Mutating a minibinder against a restriction endonuclease

The target is a restriction endonuclease from Methanoculleus bourgensis.

Target sequence: MGFFGKVGDFLNKVDETISSDPHIIGKRFEDHVESLFSTKWFTVVEKTHSAKVNQQRYVESSLNPDLIFRYNGPGGGTFAVECKYRSPASFNKKGMLELFKPGQLERYRKFSVQRNVPVFVIIELDAYAELDDGTMEDGPFMFNIPLSEIRYDALYPSVLEKYERPFNKPFFWKGGQLY

Starting binder: MEDEEFSEEEAVERLAELARRYKTSDRRARREIIREMIRILRRMRRGGRHRLLVRLMIRIAARYLRRL

Here is the predicted structure of the unmutated complex.
Amino acid sequence: MGFFGKVGDFLNKVDETISSDPHIIGKRFEDHVESLFSTKWFTVVEKTHSAKVNQQRYVESSLNPDLIFRYNGPGGGTFAVECKYRSPASFNKKGMLELFKPGQLERYRKFSVQRNVPVFVIIELDAYAELDDGTMEDGPFMFNIPLSEIRYDALYPSVLEKYERPFNKPFFWKGGQLY
Amino acid sequence: MEDEEFSEEEAVERLAELARRYKTSDRRARREIIREMIRILRRMRRGGRHRLLVRLMIRIAARYLRRL
């Protein structure tokens, strides 16, 4: 049993109660991510809500990433963003962060090919900001991972570390990549 | 100067033992256990290994210490 498996079991069991609804945290994070895209340089082309919000487009909207942006600057470009919130309880026994339900990753890959746009998965890990008074030991943790770098429904910590970014840094688009 | 005798393998085993003791401990003992866990995790962070997971564990441990 690896490092995270021995200690993670303890911390998951100790952290059994979450004071905030994960859906509220997830919606707050999506709004935060959108706010990091300057309206001067980015236009929201499409925005996807949960299946409960869009009855007439239920099936199709559930297959799409959260946001599709167009870059208004030189060279243009269109790309999609999928926002995910995860708590520490989402680490599995192999020490990987679970992100996708069965089939979801393949549907985003198909979306990317069909729309000819890259997809970026933007993740918040451990969003207990109300427990910190503005000066945290570390975190909240944020990652921006190109879909092309995701092979499995769960991510190794090394992949997360490679794509970690500051929580409040505005996004930039350059050369077909999101920064 | 860092402690030259620090072993990550021993640190992981010590953390696991502390986690087991936590469950059967009273409030005062739990506070002491979490402080010791944080000390060990901070030493692991200085070694640069498991950077994300170590950082996350420190954050969680500190949060629980404030609740006790």

All structures and binding effects here are model predictions, so experiments might show something different.

1. Is binder leucine 53 to phenylalanine an upgrade over the starting design? Result: No, it's a predicted sideways move, and the start remains the parent, the design to beat. In helix 3, the ring keeps leucine's contacts with target Phe3, Phe4 and Phe91 but loses Pro157. This greasy patch seems to accept extra bulk without rewarding it.

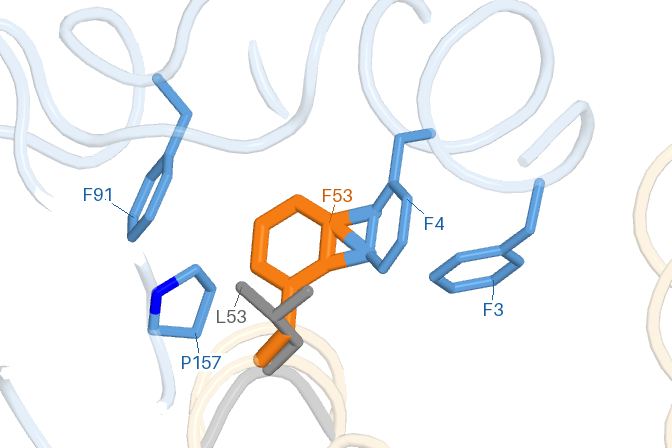
Leucine 53 (gray) to phenylalanine (orange), with target Phe3, Phe4, Phe91 and Pro157 (blue). Each close-up shows one of several predicted models, with close polar atoms joined by dashes; the discussion ignores those that don't recur across predictions.

2. Would I regret ordering histidine 50 to arginine with leucine 52 to tryptophan? Result: Probably; predicted binding gets far worse. The parent's loop residue His50 only grazes the target, but its Leu52 nestles against target Phe141, Phe143, Leu160 and Glu161. The mutant cannot be placed reliably. Tryptophan may overfill that pocket, though either mutation could be responsible.

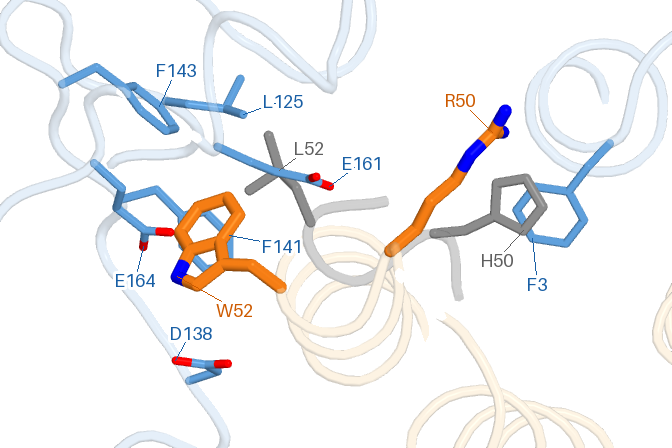
Histidine 50 to arginine and leucine 52 to tryptophan, overlaid on the parent's pose near target Phe141, Phe143 and Glu161.

3. True or false: methionine 57 to tyrosine would boost the binder's affinity. Result: True, predicted affinity rises, and this mutant becomes the parent. The helix 3 side chain still meets target Phe4 and Leu11 while trading Val7 for Gly8. A flat ring may fit well over the space that glycine leaves open.

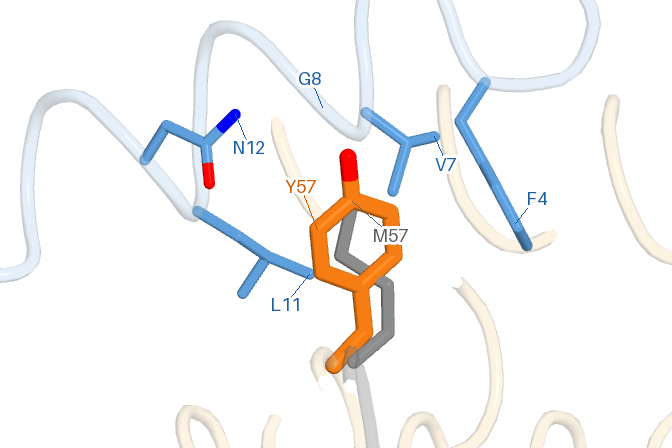
Methionine 57 to tyrosine, with target Phe4, Val7, Gly8 and Leu11.

4. Is arginine 63 to tyrosine an upgrade over the parent? Result: No, it's a large predicted downgrade. In helix 3, arginine forms salt bridges with target Asp15 and Asp126. Tyrosine loses them, only brushing target Asp21 and Tyr128, and the binder shifts. These acidic neighbors appear to want a positive charge.

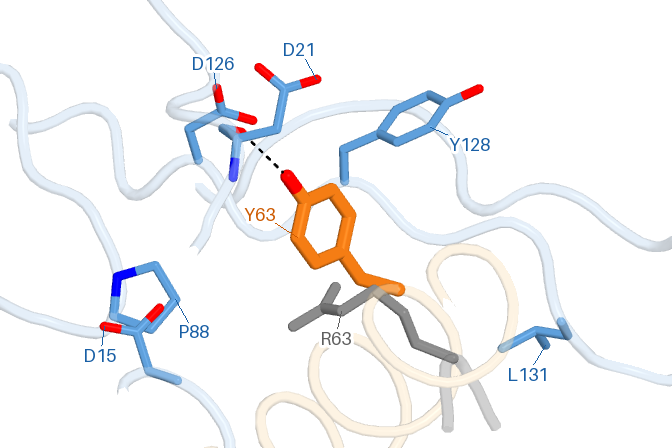
Arginine 63 to tyrosine, with target Asp15, Asp21, Asp126 and Tyr128.

5. Is arginine 59 to tyrosine something I'd regret ordering? Result: Probably; modelled binding is far worse. This helix 3 arginine pairs with target Asp126, hydrogen bonds to the backbone of Asp126 and Asp138, and lies against Phe141. With tyrosine, no dependable bound arrangement emerges, plausibly because a neutral ring cannot sustain that polar network.

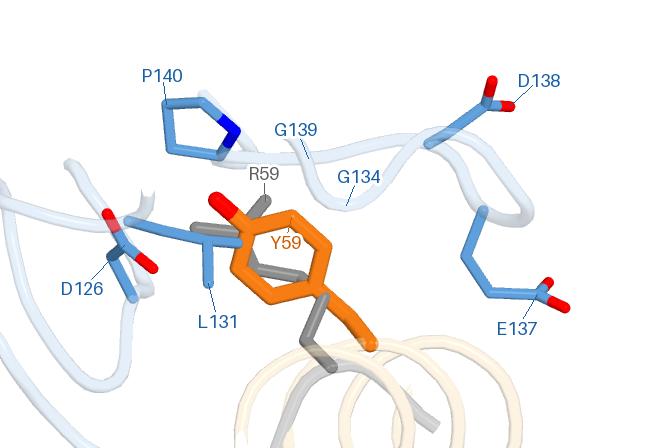
Arginine 59 to tyrosine, with target Asp126, Asp138 and Gly139.

6. True or false: arginine 67 to tyrosine would raise affinity. Result: False; computed affinity stays level, and the parent stays. At the end of helix 3, the mutant gives up a hydrogen bond to target Thr17 and contact with Ile18. Those may matter little, or new helix 1 contacts with target Phe3 and Phe4 may compensate.

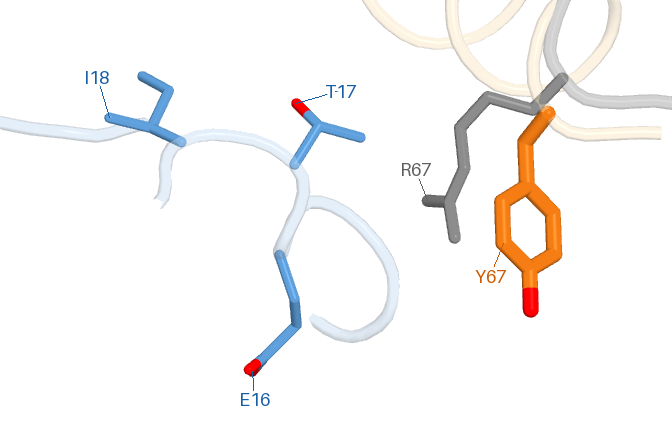
Arginine 67 to tyrosine, with target Glu16, Thr17 and Ile18.

7. Is isoleucine 60 to glutamine an upgrade for binding? Result: Yes, it's a predicted upgrade, and it is carried forward. In mid-helix 3, glutamine retains contact with target Leu11 and Pro88, reaches Val14, and adds hydrogen bonds to Asn12 and Asp15. Its amide likely suits this partly polar site by satisfying groups that isoleucine cannot.

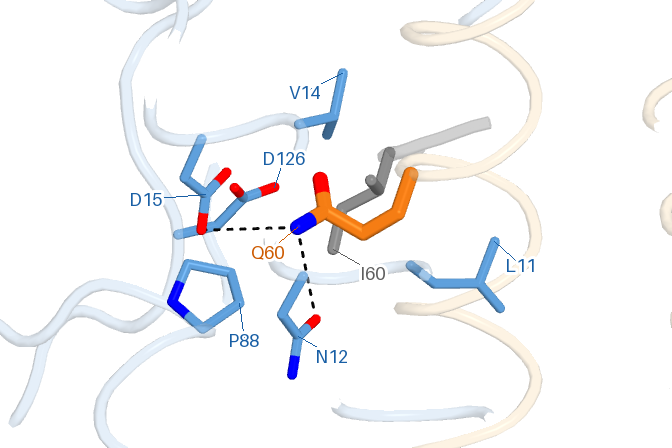
Isoleucine 60 to glutamine, with target Leu11, Asn12, Asp15 and Pro88.

8. Would I regret ordering glutamate 8 to alanine with alanine 62 to lysine? Result: No, predicted binding improves, and both join the parent. Position 8 in helix 1 only skims target Phe3 either way. Position 62 in helix 3, previously without a lasting contact, now hydrogen bonds to the backbone of target Thr135 and touches Met136. Binder Arg42 and Arg45 also gain salt bridges to target Glu137. Both mutations make the binder more positive, which may suit this acidic surface, but neither is tested alone.

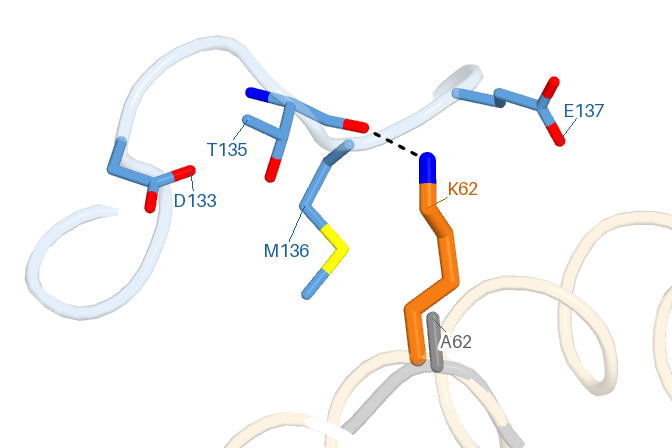
Alanine 62 to lysine, with target Asp133, Thr135, Met136 and Glu137.

9. True or false: valine 54 to leucine with tyrosine 64 to serine would boost affinity. Result: False; expected affinity is about level, so neither is kept. In helix 3, leucine settles against target Phe4, which valine hardly reaches. Serine keeps target Val14 but loses Phe10 and Leu11. The gain and loss may cancel.

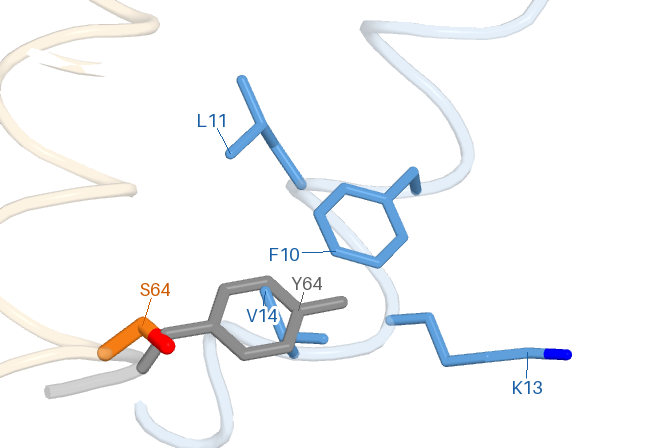
Tyrosine 64 to serine, with target Phe10, Leu11 and Val14.

10. Is alanine 61 to glycine with arginine 66 to leucine an upgrade? Result: No, it's a predicted downgrade. Position 61 scarcely meets target Leu11 in either form, while leucine forfeits arginine's salt bridge to target Asp133 and hydrogen bond to the Leu131 backbone. Glycine may also loosen helix 3, so the cause is unresolved.

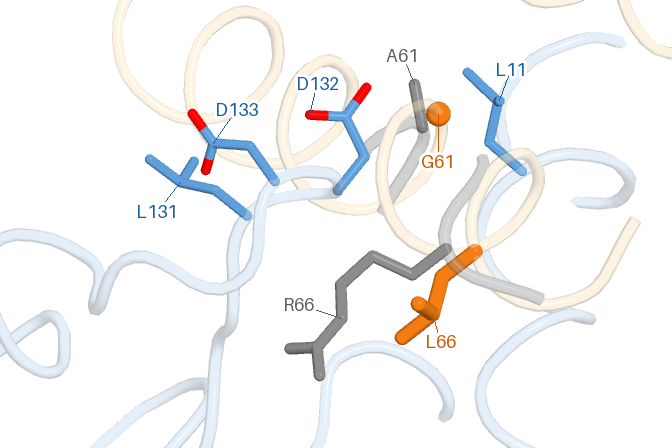
Alanine 61 to glycine and arginine 66 to leucine, with target Leu11, Leu131 and Asp133.

11. Would I regret ordering isoleucine 34 to phenylalanine with arginine 49 to glutamate? Result: Probably; computed binding gets worse. Position 34 in helix 2 still touches target Phe10, and loop position 49 loses only a glancing contact with target Phe3. Elsewhere, binder Gln60 loses its hydrogen bond to target Asn12. Either added bulk or added negative charge could be unsettling the interface.

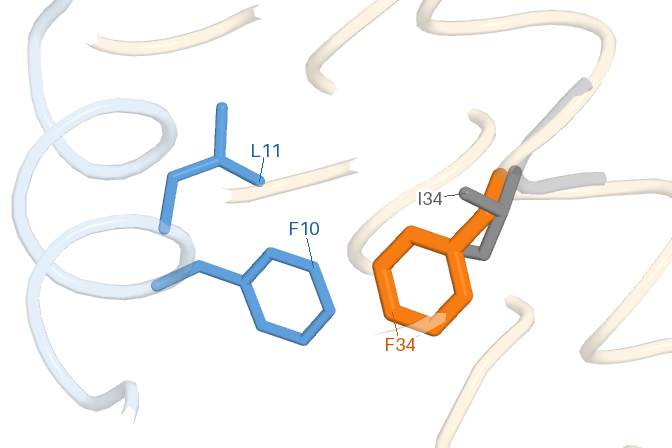
Isoleucine 34 to phenylalanine, with target Phe10 and Leu11.

12. True or false: isoleucine 34 to methionine would raise affinity. Result: False; predicted affinity holds steady, and isoleucine stays. Both hydrophobic side chains rest against target Phe10, suggesting some latitude here. Salt bridges from binder Arg42 and Arg55 to target Glu137 and Asp138 disappear without evident cost.

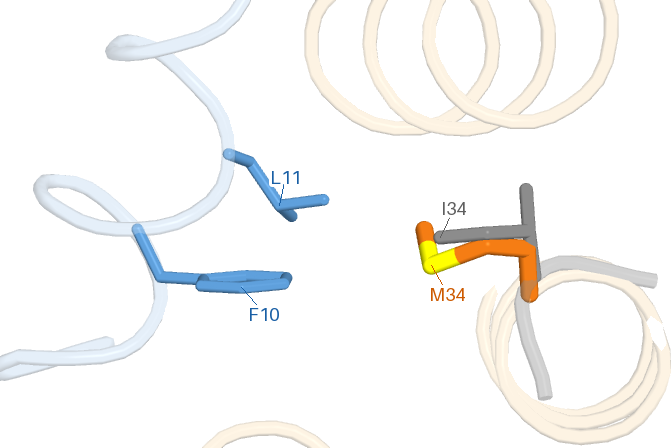
Isoleucine 34 to methionine, with target Phe10 and Leu11.

13. Is arginine 45 to tyrosine with alanine 61 to tryptophan an upgrade? Result: No, it's a large modelled downgrade. Tyrosine drops a helix 2 salt bridge to target Glu137. Tryptophan reaches target Phe10, where alanine only grazes Leu11, and helix 1 trades contacts with target Phe3, Phe4 and Val7 for Lys6 and Phe10. The big ring may displace that helix, though its effect is not isolated.

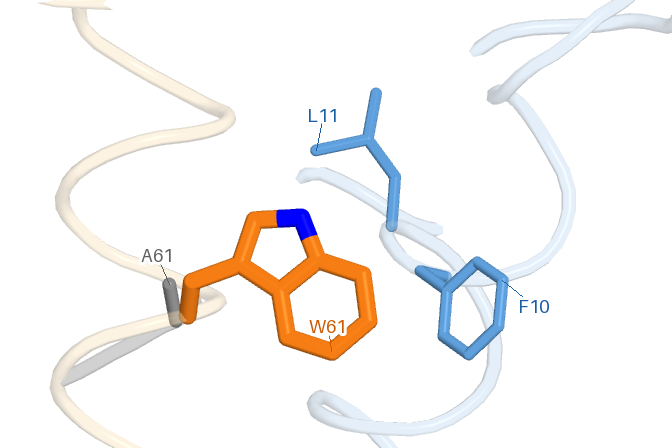
Alanine 61 to tryptophan, with target Phe10 and Leu11.

14. Is tyrosine 57 to histidine something I'd regret ordering? Result: Probably; predicted binding weakens. The smaller, more polar ring keeps target Phe4 and Leu11 but loses Gly8. Alongside the methionine comparison, this suggests that tyrosine covers this face of the target best of the three.

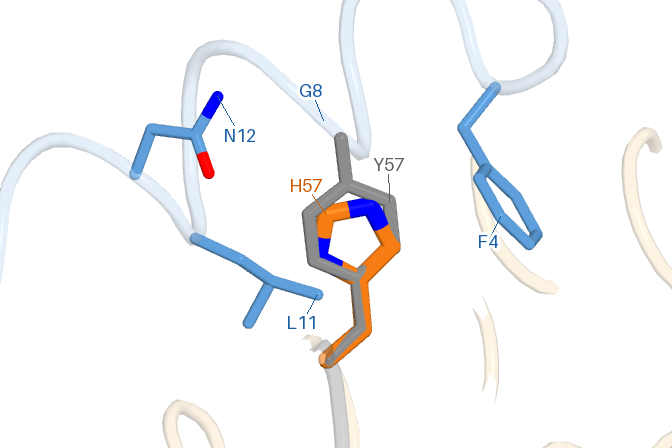
Tyrosine 57 to histidine, with target Phe4, Gly8 and Leu11.

15. True or false: leucine 53 to lysine with tyrosine 64 to phenylalanine would boost affinity. Result: False; predicted affinity falls sharply. Lysine adds a hydrogen bond to the backbone of target Gly95 but brings a charge among Phe4, Phe91 and Pro157. Phenylalanine preserves tyrosine's packing but loses its hydrogen bond to the target Phe10 backbone. Since the earlier serine mutant tolerates losing that bond, lysine is the likelier culprit.

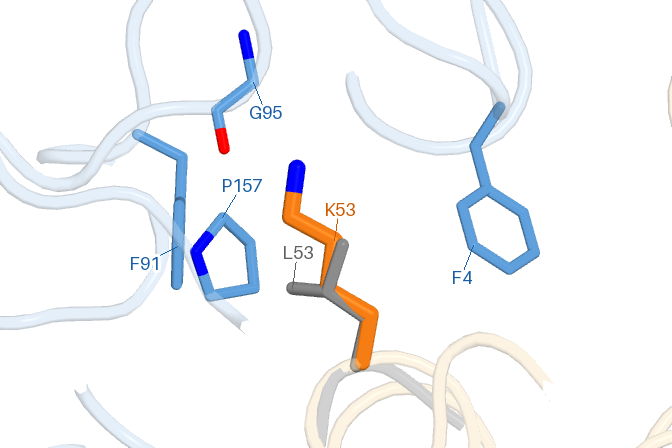
Leucine 53 to lysine, with target Phe4, Phe91, Gly95 and Pro157.

16. Is leucine 53 to methionine with arginine 63 to lysine an upgrade? Result: Yes, it's a predicted upgrade, and this mutant becomes the parent. Methionine keeps leucine's contacts with target Phe4, Phe91 and Pro157. Lysine retains the salt bridge to target Asp126, adds one to Asp15 that the parent lacks, and reaches Ile18. Better charge placement may explain the gain, though methionine could contribute.

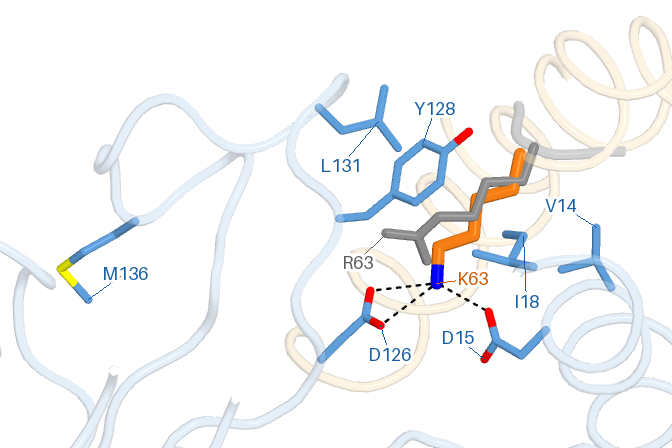
Arginine 63 to lysine, with target Asp15, Ile18, Asp126 and Tyr128.

17. Would I regret ordering tyrosine 64 to glutamate with arginine 67 to asparagine? Result: Probably; modelled binding gets worse. Glutamate touches only target Val14, abandoning Phe10 and Leu11, and asparagine loses arginine's hydrogen bonding to target Thr17. Earlier mutants tolerate similar losses separately, so their combination, or negative charge near target Asp15, may be the problem.

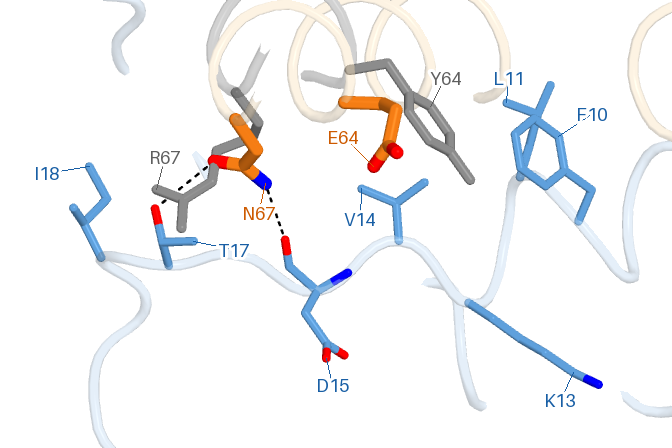
Tyrosine 64 to glutamate and arginine 67 to asparagine, with target Phe10, Val14, Asp15 and Thr17.

The best design is mutant 16, predicted to bind far better than the start. It carries glutamate 8 to alanine, leucine 53 to methionine, methionine 57 to tyrosine, isoleucine 60 to glutamine, alanine 62 to lysine and arginine 63 to lysine.

Final binder: MEDEEFSAEEAVERLAELARRYKTSDRRARREIIREMIRILRRMRRGGRHRLMVRLYIRQAKKYLRRL

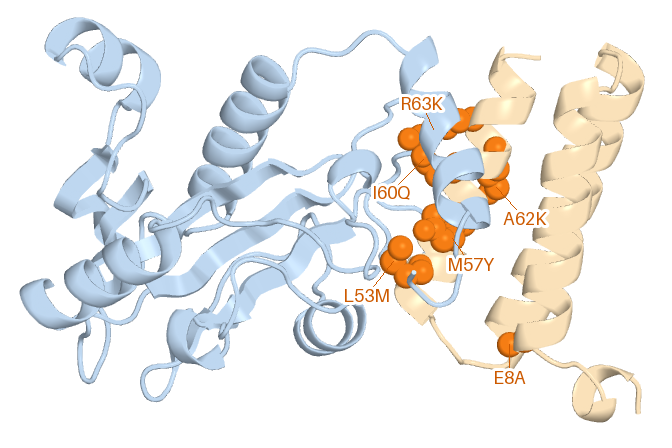
The final complex, with the target pale blue, the binder pale orange and the mutated side chains as orange spheres.

What does this target want from a binder? The predictions favor an interface carried by helix 3, with helices 1 and 2 covering target Phe3, Phe4 and Phe10. On the hydrophobic side, they favor leucine at binder position 52 against target Phe141 and Phe143, a nonpolar residue at 53, and tyrosine at 57 over target Gly8. On the polar side, they favor glutamine at binder position 60 for hydrogen bonding, with arginine at 59 and a positive residue at 63 facing the target's aspartates. Lysine at 62 and arginine at 66 also look useful, though that evidence comes from paired mutations.

The predictions argue most clearly against tyrosine at binder positions 59 and 63, and also against histidine at 57. Less certainly, because these come in pairs, they disfavor tryptophan at 52 or 61, lysine at 53, and glutamate at 49 or 64.